The target was a UspA domain protein: MYKRILIPTDGSDVAEAAIEQAVDLAAKYDAELHALYVVDTDAVAYGLGTEQVDRLKQGKFGEMTELREEAESATRFVHELAEEHGVDVVEHHAGGQPHQVIASHAEDNDIDLIVMGSHGRAGVRRALLGSVTERTLRSTHTPVLVVDYQDVE

The starting design was a 75-residue minibinder: EEEEDEFFKIKIKKLGEKNFIEKLPIKIGDEKYYLFLLKEGNNKVYVISKSDDEEIEELVKVLFEILKEREEEEE

The two are predicted to dock like this:
């Protein structure tokens, strides 16, 4: 029985398609939807001090206004769509290597299903799964629903 | 280049002319997984799991019904 569904998001169009699928599924199962905004600290940590990196890992964006606004926008979309479908949302913010953050969150919160978007065409034509999705699958026993979204160059 | 991409393309092409649910064994790294491919018209989703128990199969059927409902509302 699927009662806790995790939807990691980065605010992209690919994530929006995955969010729509996650909300529909949560409504069918009367499941709690866990919205997790993940900051890839390797992608943004260049030039940051140790304390700033630690704050990012805790989801404390502070003076990084653009990251905070992106996280708020991404989670607002989840909340608005979930409300339209009567789905309860639990919001999370975290930083780290995305696959590790996602897998750890799934374990720590007894997540029954992870919903992720597929990668776009660039660099993905040789593989069905993006690197984060593949690494997540190898890091957890939790099933992963992949929403296939055709990216534009 | 990875042969996994060609494997999926070949499988989908052979099975992709119908609306259906298909279970396929796949490898990611050295480990085996089950891929459940759902196709309803132009909509495709994948469920990937190390197990193929009743809960996964129920999930796949629920997803298939969701996809059917969306397609029927778009004429």
């Amino acid at each position: 029985m699927y009662k806790r569904i995790l939807i990691p998001t980065d605010g992209s169009d690919v994530a929006e398609a995955a969010i729509e699928q996650a909300v529909d599924l949560a409504a069918k199962y009367d499941a709690e939807l866990h919205a997790l905004y993940v900051v890839d600290t390797d992608a943004v940590a260049y030039g940051l001090g140790t304390e700033q990196v630690d704050r990012l890992k805790q989801g404390k964006f502070g003076e990084m206004t653009e990251l905070r606004e992106e996280a708020e926008s991404a989670t607002r979309f989840v909340h608005e769509l979930a409300e339209e479908h009567g789905v309860d949302v639990v919001e999370h913010h975290a930083g780290g290597q995305p696959h590790q953050v996602i897998a750890s969150h799934a374990e720590d919160n007894d997540i029954d299903l992870i919903v992720m978007g597929s990668h776009g065409r660039a660099g993905v034509r040789r593989a069905l799964l993006g690197s984060v999705t593949e690494r997540t699958l190898r890091s957890t026993h939790t099933p992963v629903l992949v929403v296939d979204y055709q990216d534009v160059e | 280049e990875e042969e996994e991409d060609e494997f999926f393309k070949i499988k989908i092409k052979k099975l992709g002319e119908k609306n259906f649910i298909e279970k396929l064994p796949i490898k990611i790294g050295d480990e085996k997984y089950y891929l459940f491919l759902l196709k309803e018209g132009n909509n495709k989703v994948y469920v990937i799991s190390k197990s193929d128990d009743e809960e996964i199969e129920e999930l796949v059927k629920v997803l298939f019904e969701i996809l059917k409902e969306r397609e029927e509302e778009e004429e």

The site had two main parts. The binder's third strand paired with the target strand running from Val144 to Val147, beside target Leu128, Leu129 and Leu137. The binder's second helix lay along target Tyr2 and the helix bearing Gln21, Asp24, Leu25, Lys28 and Tyr29. All structures and binding effects here are model predictions, not experimental findings. Each variant carried substitutions in the best binder so far, called the template.

Predicted affinity after aspartate 5 to asparagine, lysine 9 to serine and glycine 29 to alanine was sharply reduced. The variant could not be placed reliably. Of these binder residues, only Gly29 had even grazed the target, at Arg138, so the contacts do not explain the loss.

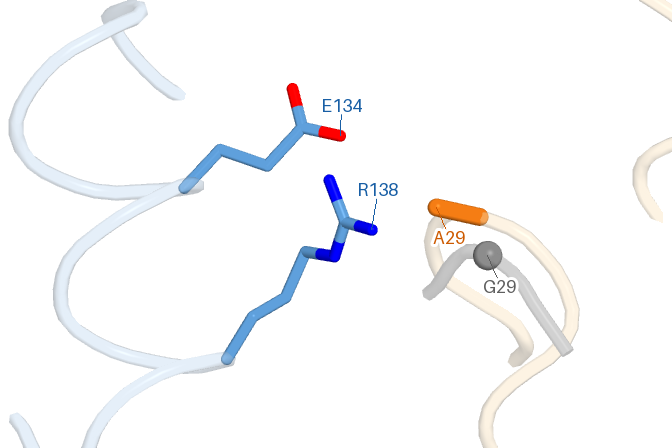
Glycine 29 to alanine near target Glu134 and Arg138, with the old side chain gray, the new one orange and target residues blue. Throughout, dashed lines are the polar contacts of just the one model drawn; some don't hold up in repeat predictions, and the text doesn't count them.

Aspartate 5 to leucine, aspartate 52 to proline and glutamate 55 to lysine gave about the same predicted binding as the template. Binder Lys55 kept its backbone hydrogen bonds and added a salt bridge to target Asp112, while Leu5 reached target Arg126. Binder Phe8 lost target Leu128, however, which may have offset these additions.

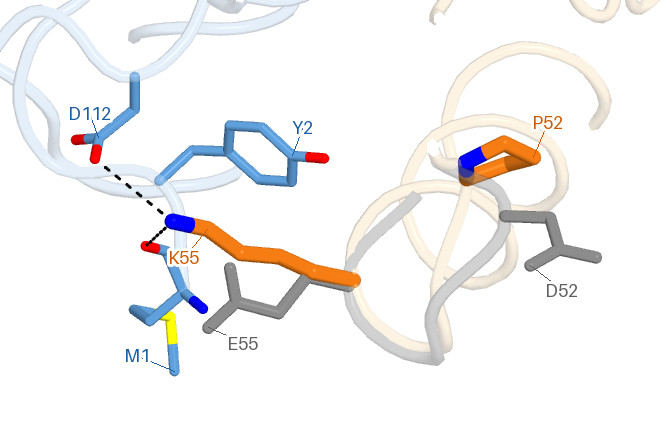
Glutamate 55 to lysine and aspartate 52 to proline, with target Met1, Tyr2 and Asp112.

Introduced into the template, aspartate 5 to glutamate, glutamate 58 to glutamine and leucine 59 to phenylalanine produced a large predicted loss, with no dependable binding mode. Binder Leu59 had nestled among target Tyr2, Leu25, Tyr29 and Leu113, where a rigid ring may fit poorly.

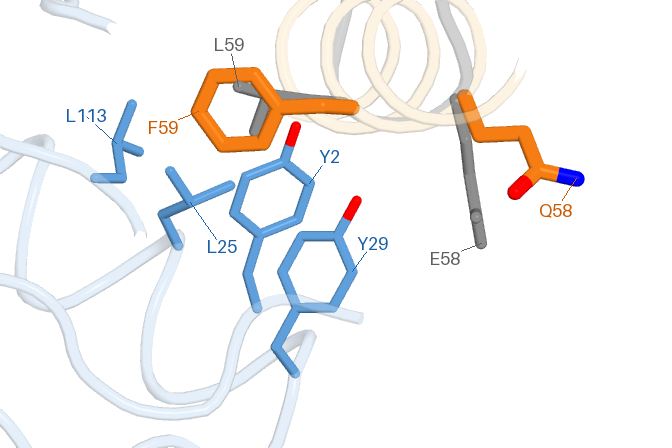
Leucine 59 to phenylalanine and glutamate 58 to glutamine, laid onto the earlier design's pose, with target Tyr2, Leu25, Tyr29 and Leu113.

Against the template, leucine 35 to methionine, isoleucine 56 to serine and glutamate 58 to lysine likely lost on binding. Binder positions 35 and 58 stayed peripheral, but the small, polar Ser56 gave up isoleucine's nonpolar contact with target Pro143, a plausible cost.

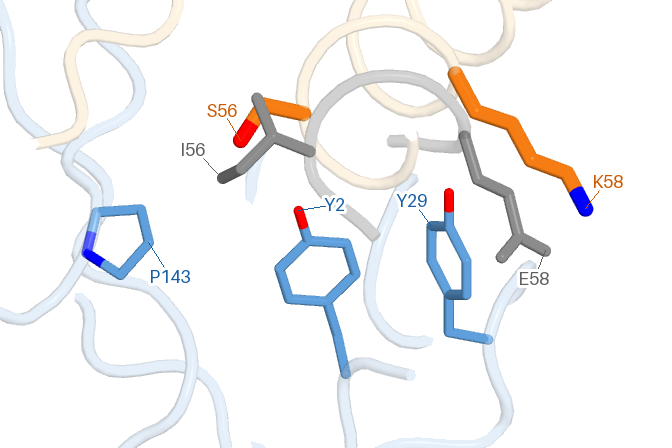
Isoleucine 56 to serine and glutamate 58 to lysine, with target Tyr2, Tyr29 and Pro143.

Computed affinity after isoleucine 48 to valine, glutamate 55 to glutamine and leucine 59 to isoleucine fell steeply, and the binder's placement became uncertain. All three positions had touched the target, with binder Ile48 resting against target Leu129 and Leu137, so this variant alone could not identify a cause.

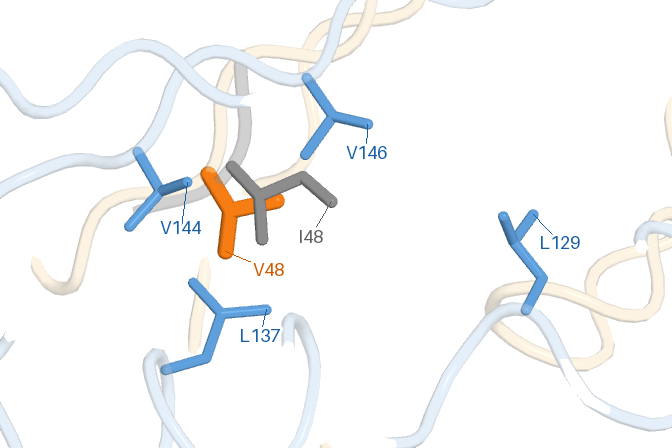
Isoleucine 48 to valine, with target Leu129, Leu137, Val144 and Val146.

Aspartate 5 to leucine, isoleucine 48 to valine and glutamate 55 to lysine were predicted to be roughly equivalent to the template. The shorter binder Val48 lost target Leu129 but kept Leu137 and the backbone pairing with Val144. Lys55 again reached target Asp112. Valine was thus tolerated at 48, at least in this combination.

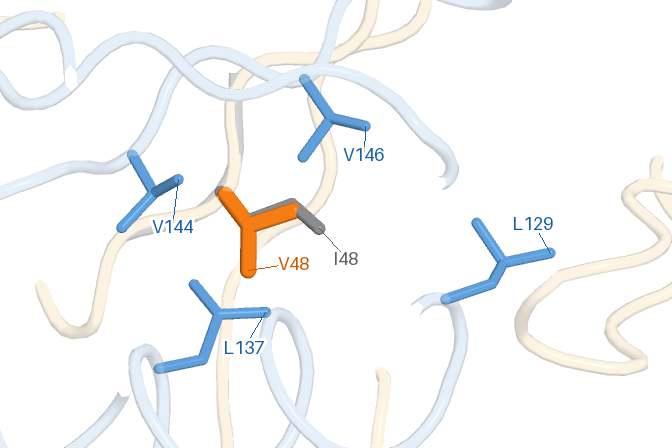
Isoleucine 48 to valine, with target Leu129, Leu137, Val144 and Val146.

Isoleucine 56 to methionine, isoleucine 66 to glutamine and arginine 70 to tyrosine produced a loss in modelled binding. Binder Met56 still met target Pro143, but Gln66 traded packing along the target helix for hydrogen bonds. Uncharged Tyr70 lost the salt bridge to target Asp24, and the bridge from binder Glu69 to target Lys28 also disappeared. The new hydrogen bonds apparently did not compensate.

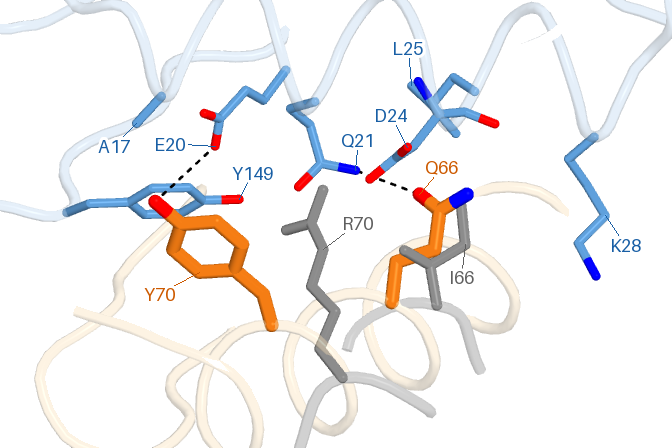
Isoleucine 66 to glutamine and arginine 70 to tyrosine, with target residues including Gln21, Asp24, Leu25 and Lys28.

Phenylalanine 8 to isoleucine, tyrosine 46 to phenylalanine and isoleucine 56 to valine likely lost to the template by a wide margin, yielding no trustworthy complex. Binder Phe8 and Tyr46 had both covered target Leu128, and Tyr46 also lay against target Val146 and Asp148. Each substitution trimmed an interface side chain, and the effects may have added up.

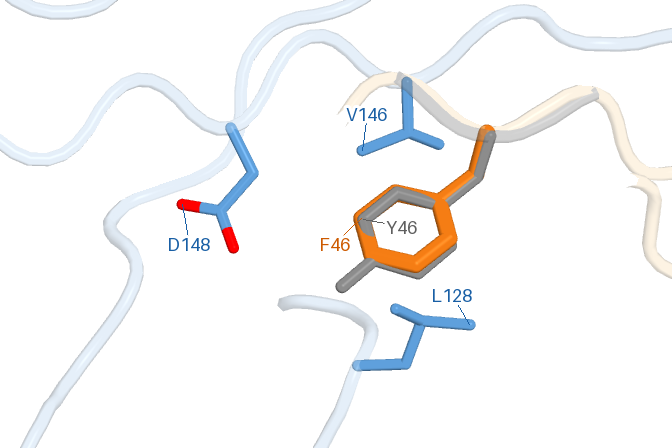
Tyrosine 46 to phenylalanine, with target Leu128, Val146 and Asp148.

Predicted affinity after lysine 9 to asparagine, glutamate 55 to glutamine and valine 62 to alanine was essentially unchanged. Binder Gln55 held on to target Tyr2, and even the small Ala62 still met target Lys28 and Tyr29. With Gln55 and Val48 each tolerated in other company, Ile59 became the main suspect in their earlier combination.

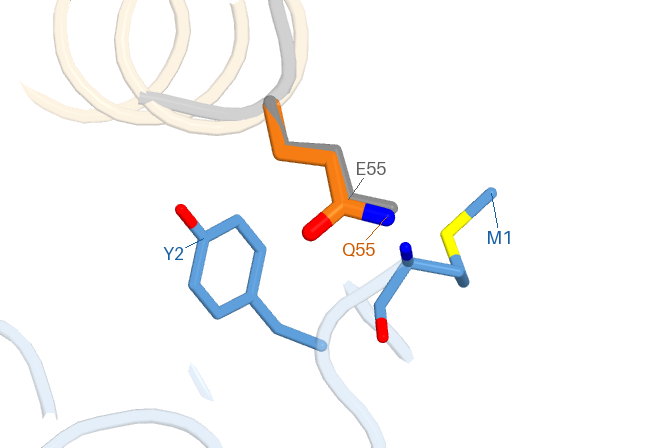
Glutamate 55 to glutamine, with target Met1 and Tyr2.

Isoleucine 28 to glutamate, tyrosine 33 to leucine and tyrosine 46 to valine made predicted binding far weaker, leaving the pose unresolved. Binder Ile28 had leaned on target Glu134 and Arg138, where a new negative charge might be repelled by the former. Leucine could not reproduce Tyr33's hydrogen bond to the backbone of target Leu137, and valine offered much less surface than Tyr46.

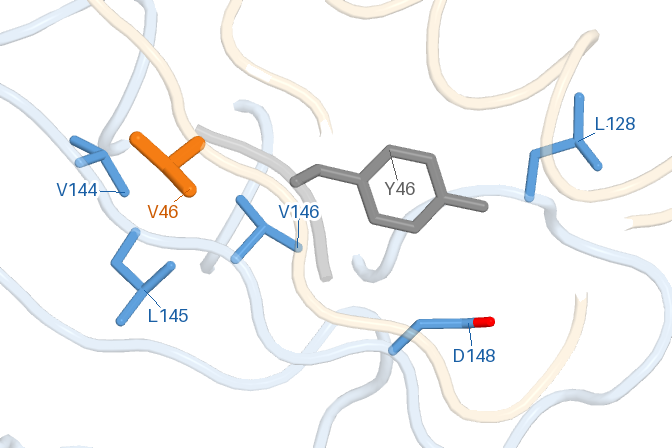
Tyrosine 46 to valine, with target Leu128, Val144, Leu145, Val146 and Asp148.

Introduced into the template, glutamate 1 to serine, lysine 44 to isoleucine and lysine 50 to arginine produced a predicted gain in binding. Binder Ile44, a residue well suited to strands, exchanged a salt bridge with target Asp148 for backbone pairing with it. Where Lys50 had only brushed target His141, Arg50 settled against it and donated hydrogen bonds to the backbone of target Leu137 and Thr140. Ser1 made little contact. Either the longer pairing or the arginine could have helped, and this variant became the template.

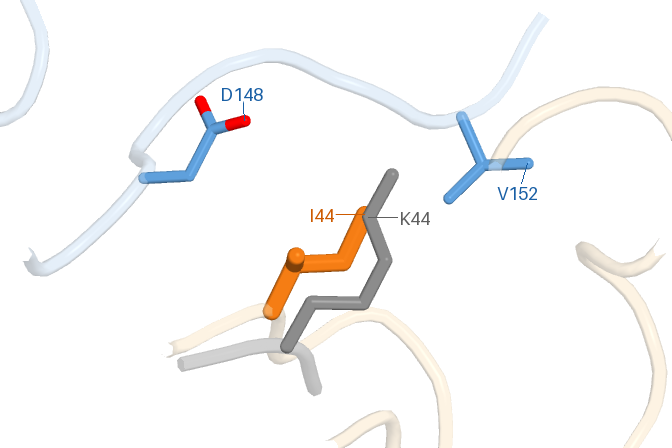
Lysine 44 to isoleucine, with target Asp148 and Val152.

Against this new template, tyrosine 33 to serine, glutamate 58 to phenylalanine and leucine 63 to methionine likely lost heavily on binding. Binder Met63 kept leucine's partners and Phe58 gained target Tyr29, but Ser33 was too short to reach target Leu137. Losing the tyrosine's ring and hydrogen bond was a plausible cause.

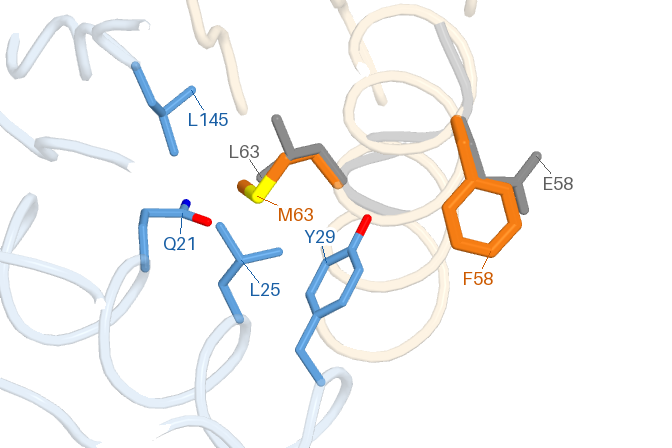
Leucine 63 to methionine and glutamate 58 to phenylalanine, with target Gln21, Leu25, Tyr29 and Leu145.

Modelled affinity after isoleucine 48 to threonine, glutamate 55 to phenylalanine and leucine 63 to phenylalanine was greatly reduced. The binder adopted a different pose: Thr48 paired with target Val146 and Asp148 instead of Val144, Phe55 left target Tyr2 for the region around Leu129, and Phe63 had no lasting partner. The new contacts replaced the original arrangement rather than adding to it.

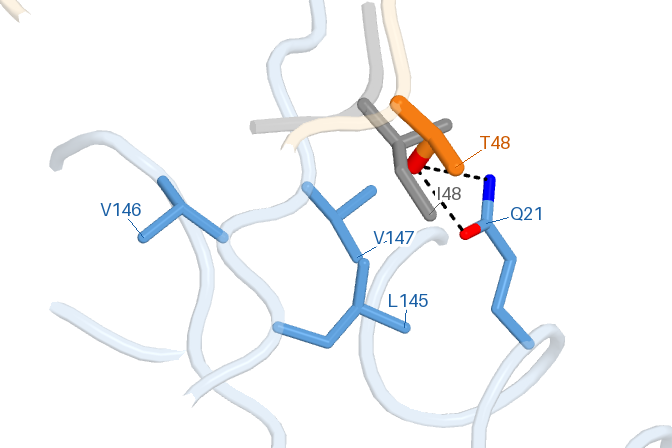
Isoleucine 48 to threonine, with the old binder laid onto the new pose, beside target Gln21, Leu145, Val146 and Val147.

Isoleucine 56 to tyrosine, valine 62 to arginine and leucine 63 to isoleucine were predicted to bind far more weakly than the template, and no credible complex emerged. All three sat on the contacting face of the binder's second helix. Tyrosine may have crowded target Pro143, and arginine would bring positive charge close to target Lys28.

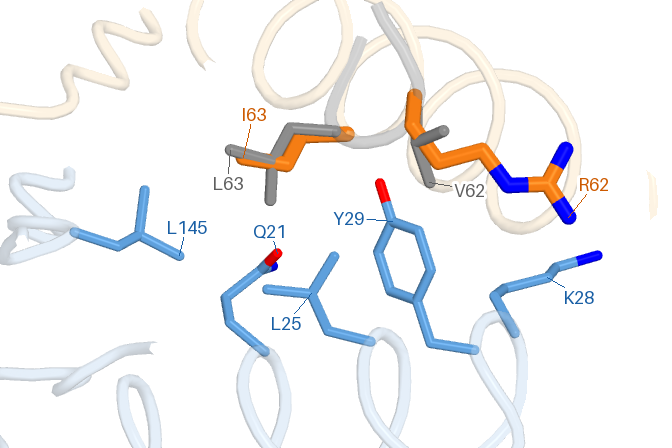
Leucine 63 to isoleucine and valine 62 to arginine, with target Gln21, Leu25, Lys28, Tyr29 and Leu145.

Asparagine 19 to glycine, leucine 63 to serine and arginine 70 to lysine produced a gain in computed binding. Binder Gly19 lay away from the interface, and Lys70 preserved arginine's bonds to target Gln21 and Asp24. Ser63 only skimmed target Gln21, Leu25 and Leu145, which leucine had pressed against, while binder Val47 gained contact with Leu145. A smaller residue may have let the strand settle, but the contacts do not clearly explain the gain. This variant became the template.

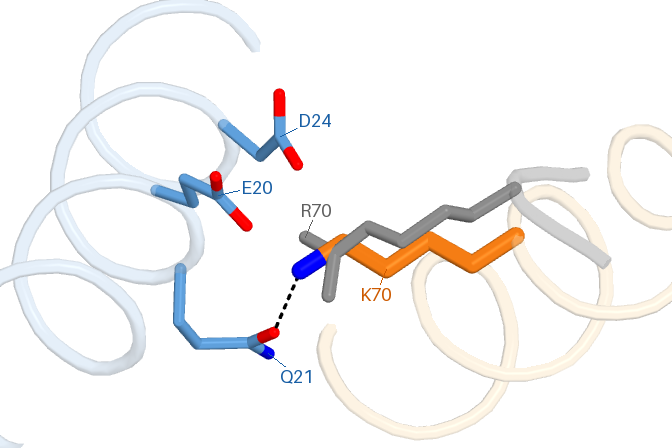
Arginine 70 to lysine, with target Glu20, Gln21 and Asp24.

Against that template, glutamate 31 to aspartate, glutamate 55 to lysine and glutamate 58 to aspartate likely tied on binding. Binder Asp31 stayed clear of the target, Asp58 hydrogen-bonded to target Tyr29, and Lys55 once more bridged to target Asp112. Such polar contacts may earn little because they must compete with water.

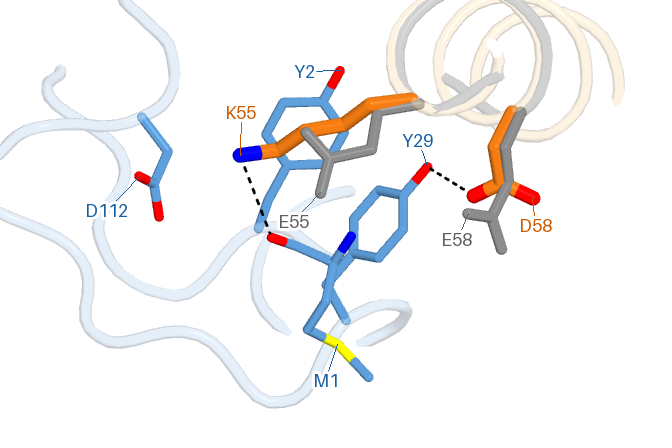
Glutamate 55 to lysine and glutamate 58 to aspartate, with target Met1, Tyr2, Tyr29 and Asp112.

Predicted affinity after phenylalanine 7 to histidine, isoleucine 44 to threonine and valine 62 to tryptophan dropped markedly. Binder His7 made no lasting contact, Thr44 lost the backbone pairing with target Asp148, and bulky Trp62 kept target Lys28 but lost Tyr29. Binder Ile56 also left target Pro143, suggesting that both strand and helix were disturbed.

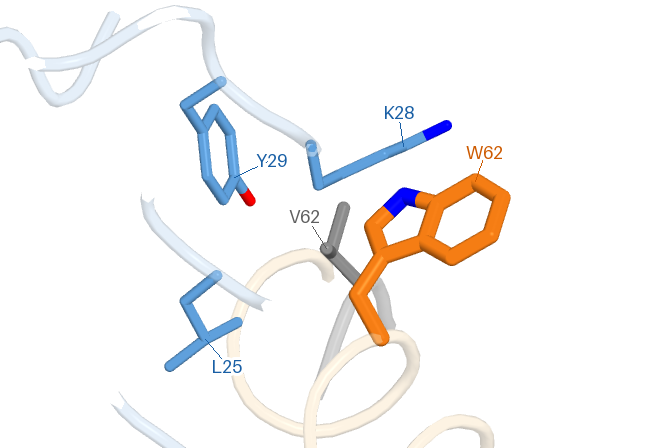
Valine 62 to tryptophan, with target Leu25, Lys28 and Tyr29.

The best design therefore carried Ser1, Gly19, Ile44, Arg50, Ser63 and Lys70. It had a confidently modelled interface and was predicted to bind far better than the start: SEEEDEFFKIKIKKLGEKGFIEKLPIKIGDEKYYLFLLKEGNNIVYVISRSDDEEIEELVKVSFEILKEKEEEEE

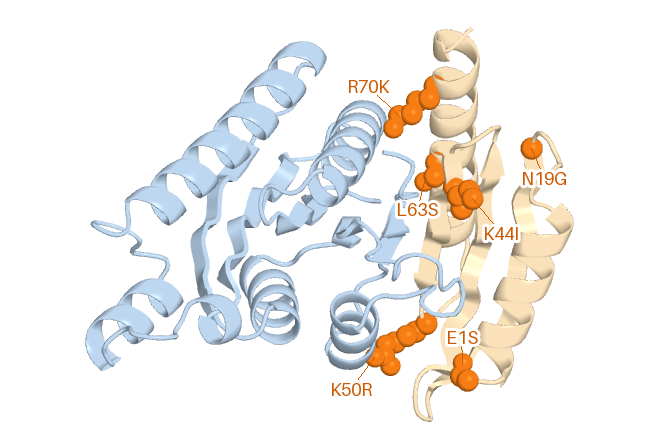
The whole final complex, with the target pale blue, the binder pale orange and side chains that differ from the start as orange spheres.

For this target, the predictions favored a binder strand paired from target Val144 to Asp148, with isoleucine at binder position 44, tyrosine at 46 and isoleucine or valine at 48. Around it, they favored Phe8 over target Leu128, and Ile28, Tyr33 and Arg50 gathered near target Leu137. On the binder helix, the preferred pattern was aliphatic Ile56, Leu59 and Ile66, small residues at 62 and 63, Glu69 facing target Lys28, and a positive charge at 70 facing target Asp24. Position 55 accepted several polar side chains, though extra polar contacts there brought no clear gain.

The predictions disfavored variants that replaced either interface tyrosine, altered Ile56 or Leu59, or put bulky residues at 62 or 63. Because substitutions always came in groups, these preferences remain inferences about individual positions.